The target was the LPS export ABC transporter periplasmic protein LptC, from unclassified Ignavibacteria.

Target sequence: MNYKNFLFVFLSLFISDCNKESTTEPTDALPAIDLLVGNQYLFNYGEFSGIVYFDWFMTTHILRDTIIEENKYFIFSSGEIARTTSTTVFLWNGYTDIIWYRFDVELGDDIIYFGKQLKVTSITTDAVFVSTQKIISASNADFTPDTTITIRYATKFGILSTSKMISDKRWGSRLEGAKINSIKYGNYFP

Starting binder sequence: DLVERIKRVVRRLIARRLEEESEPIGARVDIEKVEIVEEDGKRIVVVTLVIRAPDDPDDPEDLPGGPLQEVILDYDQVVEALEAEEEEE

Predicted complex (target, then binder):
């Protein structure tokens, strides 16, 4: 009885330390988002100039995959070249990968999104198209910036929404639907 | 010409997305077709295009295209936006 408790505490501490460093070690961890060739993401993009509001729909496709420096990346029709681990989505910028967004965060953490410092403002578990996912929101609004940026992203689906505002101009995006591994979610156009 | 004005708007919208969501990558938008169609009692504008971007780090000048993509806009919003541009003149 006592030996089991002692060994459990010791193994817990040792395993915990290894797991903190093991964003590169999860052999059983699922990828943070589902990247597969043939995936489709229907976005609504909006723009407000202070006077006129204008929106449009566009579907982004995962066209193909490729190997860059021994990692498998997925090429989006919108130009992104991305890969995912169990915690982090990376973009290839032509020279190296950079962090696009990540899920191993705590409320109030600072993150970098395209060179801008944001703060994690919400971490929830909720429905995305009737599928329960981890959802993270981040914003730089509390820093009173010249350009306000807000993002929401989720496991499996990726970016759910973006918003950017400067002066009286605003633009952003919202995920309206997706086709992932031939399964359709949300709204979509033909 | 309404079609050419629509093409200009779409090119601007796509270029803005590419600039704002990633570093400039030398992408080019080739518009293949603009159609105005009625769907479920609403008029929509369907723009068929290809985005060309480099995907070979050894050849950044080669811009392979993906499949044709569709951009869907509300016709009335497009007309309103174009009319607002005319009043700026």

The structures and binding effects described here were all computed predictions, and none was measured.

In the model, E20I appeared to leave the binder no better or worse at binding. Glu20, in the binder's first helix, had only grazed the target's Phe114 and Lys164. Isoleucine settled against Lys164, apparently to little benefit, and the change was dropped.

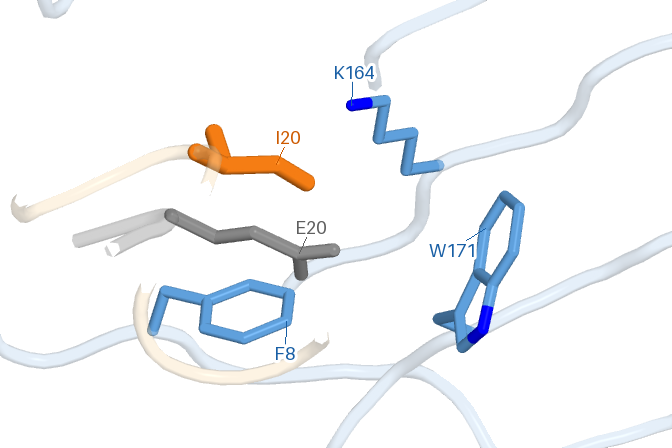
E20I near target Phe8, Lys164 and Trp171, with the old side chain gray, the new one orange and target residues blue. The close-ups each come from a single predicted structure, whose polar contacts are dashed; some don't hold up in repeat predictions, and the text doesn't count them.

The predicted consequence of Q69N was strengthened binding. Gln69, on the binder's third strand, had hydrogen-bonded to the side chain and backbone of target Ser77. Asparagine kept those bonds and also lay against target Met58, while binder Pro24 met target Phe114. The shorter amide may have allowed a closer fit. This candidate became the parent sequence.

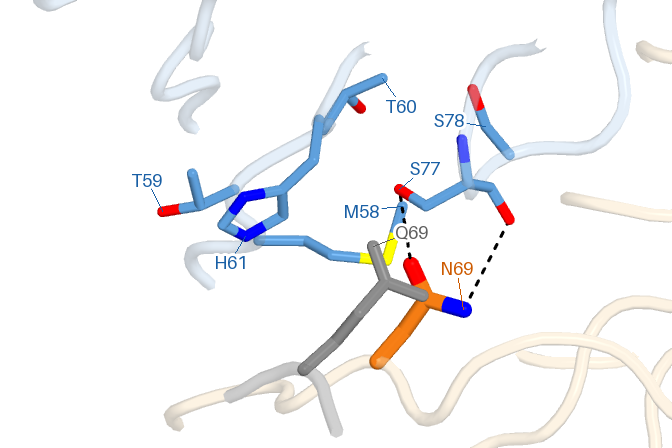
Q69N with target Met58, Ser77 and Ser78.

Following P24K, predicted binding was sharply reduced. Pro24, in the first helix, had rested on target Phe114, and with lysine the model could not place the binder reliably. A flexible, charged side chain may have suited that aromatic surface poorly, or the helix may have needed proline's backbone constraint.

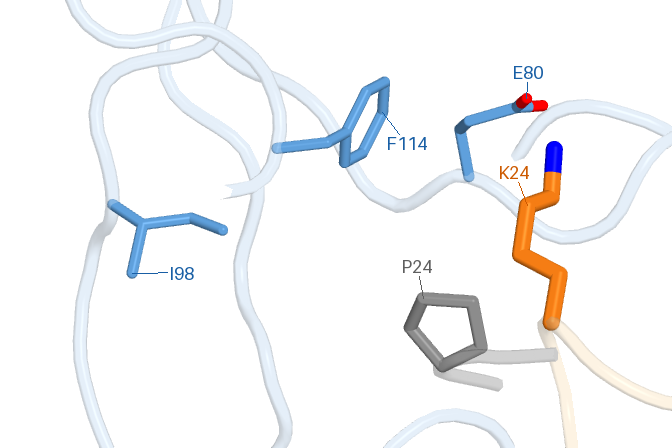
P24K with target Glu80, Ile98 and Phe114.

The candidate carrying L73E and A84T was predicted to bind far more weakly than the parent sequence, and it had no dependable pose. Leu73, on the third strand, had leaned on target Trp56, whereas Ala84 in the second helix scarcely reached target Val52. A charge against the tryptophan was the likelier culprit, though the changes were not tested apart.

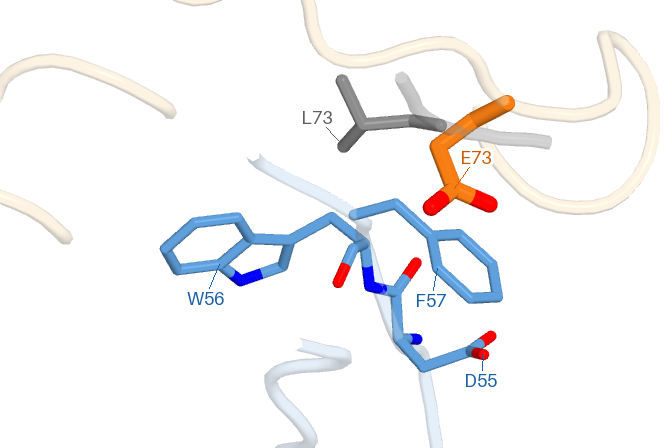
L73E, laid onto the parent pose, with target Asp55, Trp56 and Phe57.

Together, I14Y and I51A appeared to make the modelled binder much worse, with no trustworthy placement. Ile14, in the first helix, had contacted target Trp56, and the binder's Ile51, on the second strand, had covered target Ser78. Crowding by tyrosine or a gap left by alanine could each have been responsible.

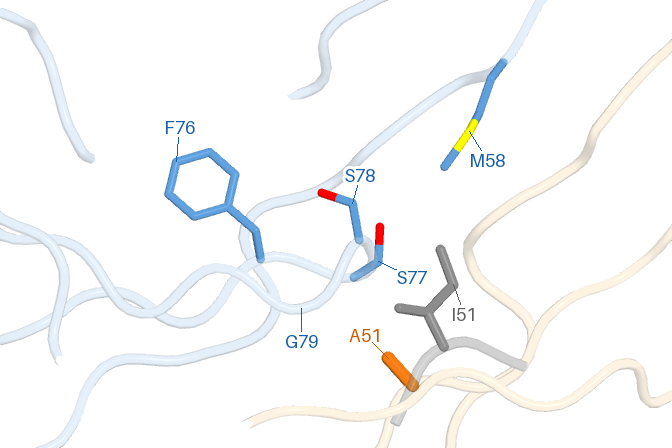
I51A with target Met58, Ser77, Ser78 and Gly79.

The computed result of E80A was preserved binding. The binder's Glu80, in the second helix, had touched target Val52, and alanine made no lasting contact. Binder Pro24 also left target Phe114, and binder Ala53 left target Gly79, so these contacts seemed individually dispensable. The parent sequence stayed.

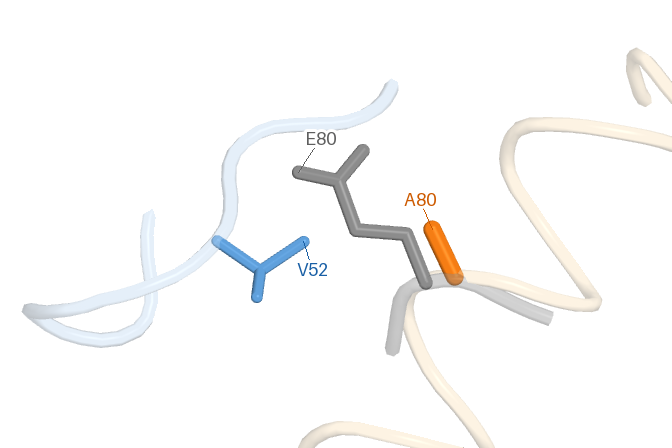
E80A with target Val52.

After A53D, predicted binding fell steeply and the pose became uncertain. Ala53, in a binder loop, had sat against target Gly79. Glycine lets a partner come right up to the backbone, so there was probably little room for a larger side chain, or for water around a carboxylate.

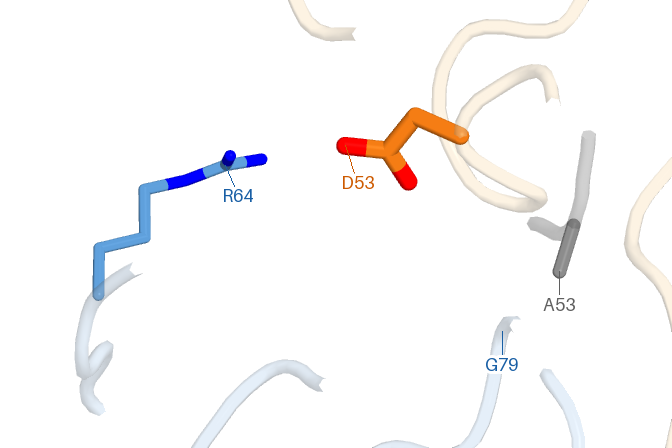
A53D, laid onto the parent pose, with target Arg64 and Gly79.

Set against the parent sequence, the I14A and R17Q candidate was a far weaker predicted binder and could not be docked with confidence. In the first helix, Ile14 had met target Trp56, while Arg17 had formed a salt bridge with target Glu47 and lain along Trp171. Hydrophobic bulk and a charge were removed at once, so neither could be blamed alone.

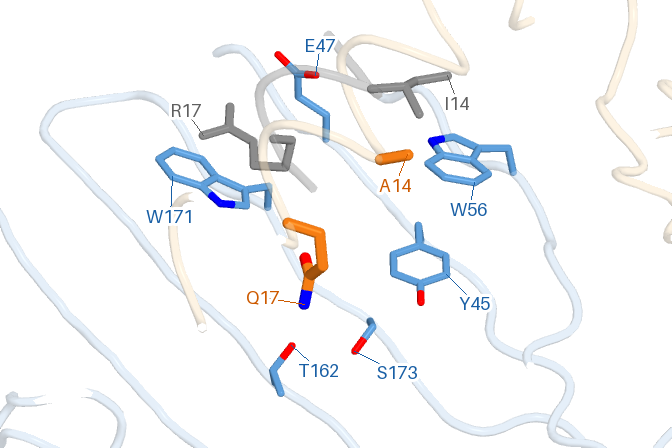
R17Q and I14A with target Glu47, Trp56 and Trp171.

In the model, P54S appeared neither to help nor to harm binding. This binder loop proline had only brushed target Ile81 and Gly94, and serine held no contact. The pose shifted, giving binder Glu70 a backbone hydrogen bond with target Thr59 while contacts with target Gly79, Glu80 and Phe114 lapsed. Gains and losses may have cancelled, and the change was not kept.

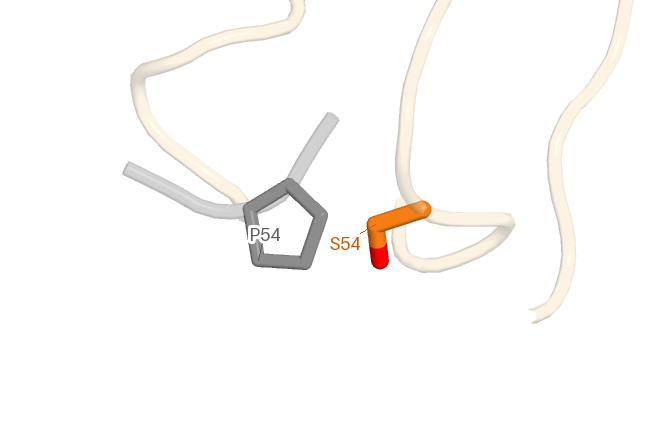
P54S, with the old binder laid onto the new pose and no target residue near enough to draw.

The predicted consequence of V71D was greatly weakened binding, with no reliable pose. Val71, on the third strand, had nestled against target Trp56 and Met58. Burying a carboxylate between these nonpolar side chains would presumably have cost it its water with nothing in return.

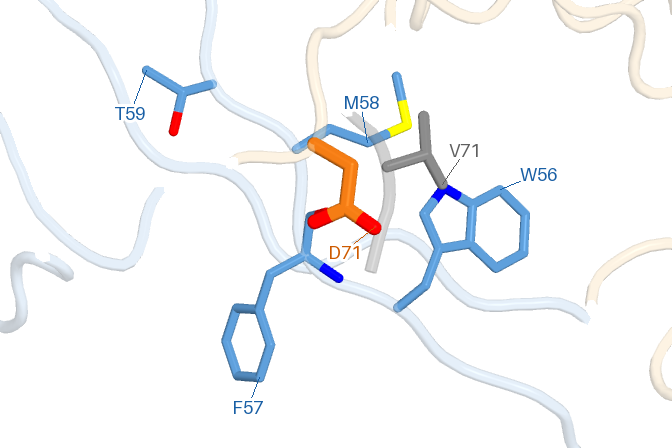
V71D with target Trp56, Phe57, Met58 and Thr59.

Following I14V and I72W, predicted binding was reduced and the placement became doubtful. Binder Ile14 had touched target Trp56, and Ile72, on the third strand, had shared a backbone hydrogen bond with target Phe57. A bulky indole might have disturbed that strand pairing, or valine might have fallen short of Trp56.

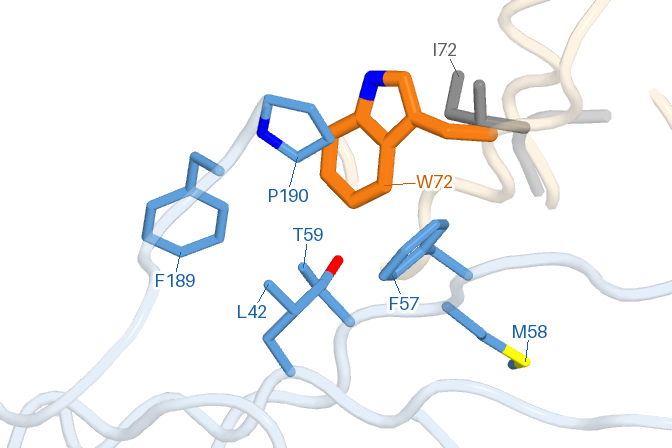
I72W with target Phe57, Met58 and Phe189.

The R17N candidate was predicted to bind about as well as the parent sequence, which was retained. Asparagine replaced the salt bridge to target Glu47 with a hydrogen bond and touched target Trp56 instead of Trp171. A positive charge therefore seemed optional here, which cast suspicion on I14A in the earlier pair, although glutamine need not behave like asparagine.

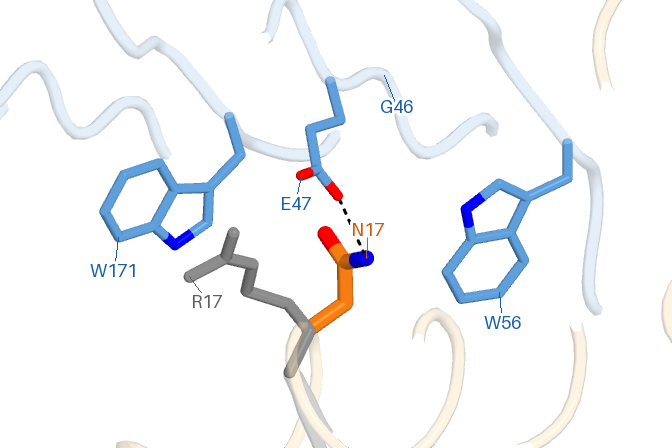
R17N with target Glu47, Trp56 and Trp171.

Combined, V9F and D56H appeared to make the modelled binder much better. Position 9, in the first helix, had no persistent target contact before or after. In the binder loop, Asp56 had also lacked one, but histidine lay against target Ile68, Ile75 and Ile81. This came despite the loss of binder Asp55's salt bridge to target Arg64. A ring covering that hydrophobic patch was a plausible explanation, but neither change was isolated. Both entered the parent sequence.

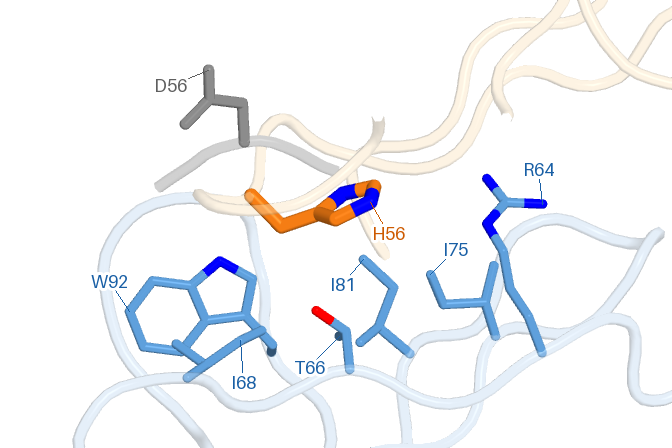
D56H with target Arg64, Ile68, Ile75 and Ile81.

The computed effect of I14N with P57S was much weaker binding, without a credible pose. Binder Ile14 had rested on target Trp56, and loop residue Pro57 on target Ile68. Both changes put polar groups against nonpolar surfaces, and serine may also have loosened the loop.

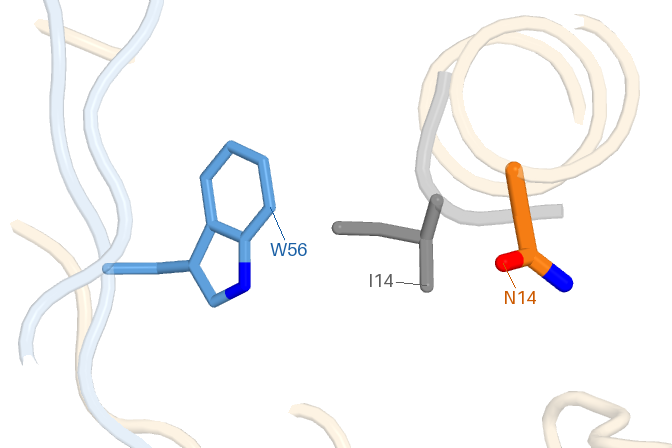
I14N, laid onto the parent pose, with target Trp56.

After I25K and I51Q, predicted binding dropped heavily and the model found no convincing arrangement. Ile25, in the first helix, had spanned target Gly79, Glu80 and Phe114, and binder Ile51 had covered target Ser78. Lysine might have paired with Glu80, but compact nonpolar packing seemed to matter more at one or both sites.

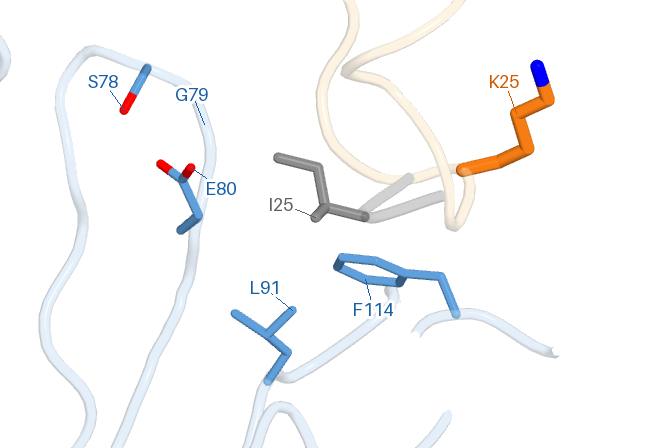
I25K, laid onto the parent pose, with target Gly79, Glu80 and Phe114.

Compared with the parent sequence, the V71A candidate was a stronger predicted binder, and it became the new parent. Alanine kept valine's contact with target Trp56 but gave up Met58, so the contacts alone did not explain the gain. Given the aspartate result, the site seemed to favor a small nonpolar residue, perhaps letting the strand sit closer.

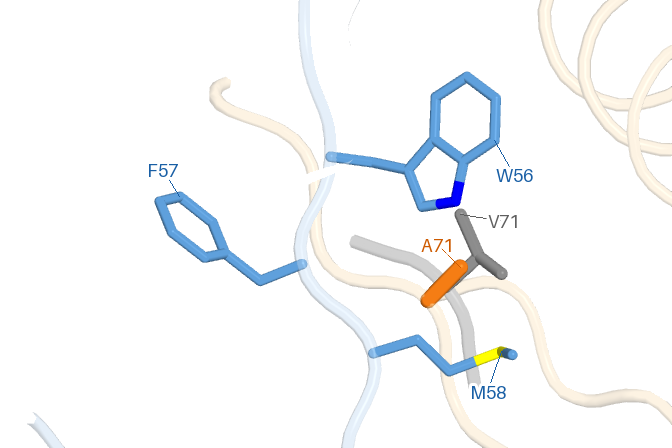
V71A with target Trp56, Phe57 and Met58.

In the model, I72V appeared to leave binding much as it was and was not adopted. Valine kept the backbone hydrogen bond to target Phe57 but lost isoleucine's contact with Phe189. The strand pairing seemed to count for more than that extra reach.

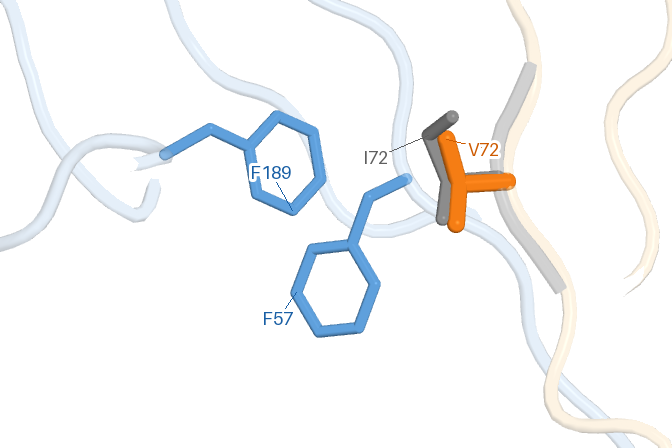
I72V with target Phe57 and Phe189.

The predicted consequence of A27L with L73F was preserved binding. Leucine at loop position 27 pressed on target Gly79, which alanine had hardly reached, and phenylalanine kept Leu73's contact with target Trp56. Binder Phe9 gained target Phe54, but binder Ile25 traded target Gly79 and Phe114 for Asn93. The added bulk seemed mostly to redistribute contacts, and neither change was kept.

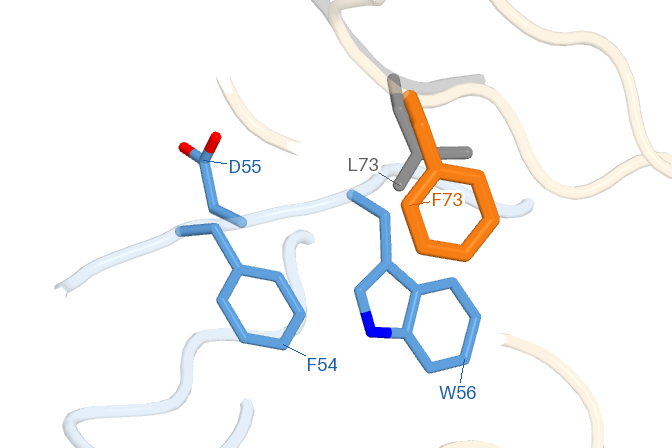
L73F with target Phe54, Asp55 and Trp56.

The best design overall carried V9F, D56H, Q69N and V71A. It was predicted to bind far better than the starting design, with a confidently modelled interface.

Final binder sequence: DLVERIKRFVRRLIARRLEEESEPIGARVDIEKVEIVEEDGKRIVVVTLVIRAPDHPDDPEDLPGGPLNEAILDYDQVVEALEAEEEEE

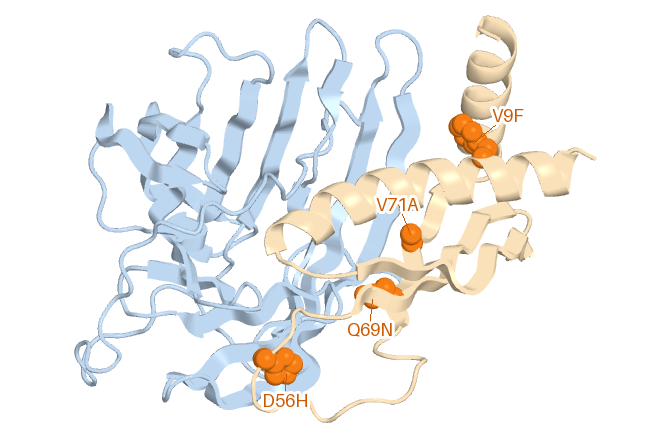
The final complex, with the target pale blue, the binder pale orange and side chains differing from the start as orange spheres.

The predictions favored nonpolar cover for the target's Trp56, supplied by binder Ile14, Ala71 and Leu73, with Leu13 and Gln77 on nearby target Phe54. Position 71 did best small, and position 73 accepted phenylalanine in a paired change. Every candidate that replaced Ile14 fared worse, although each carried a second change. The preferred polar contacts were a backbone bond from position 72, as isoleucine or valine, to target Phe57, a short amide at 69 for target Ser77, and arginine or asparagine at 17 for target Glu47.

Around target Ser78, Gly79 and Phe114, the model favored keeping binder Pro24, Ile25, Ile51 and a small Ala53. It also favored His56 and Pro57 against the isoleucine patch around target Ile68, on evidence from paired changes. The clearest things to avoid were lysine at binder position 24 and aspartate at 53 or 71, each of which alone greatly weakened predicted binding. Changes at the fringe, at binder positions 20, 54 and 80, made little predicted difference.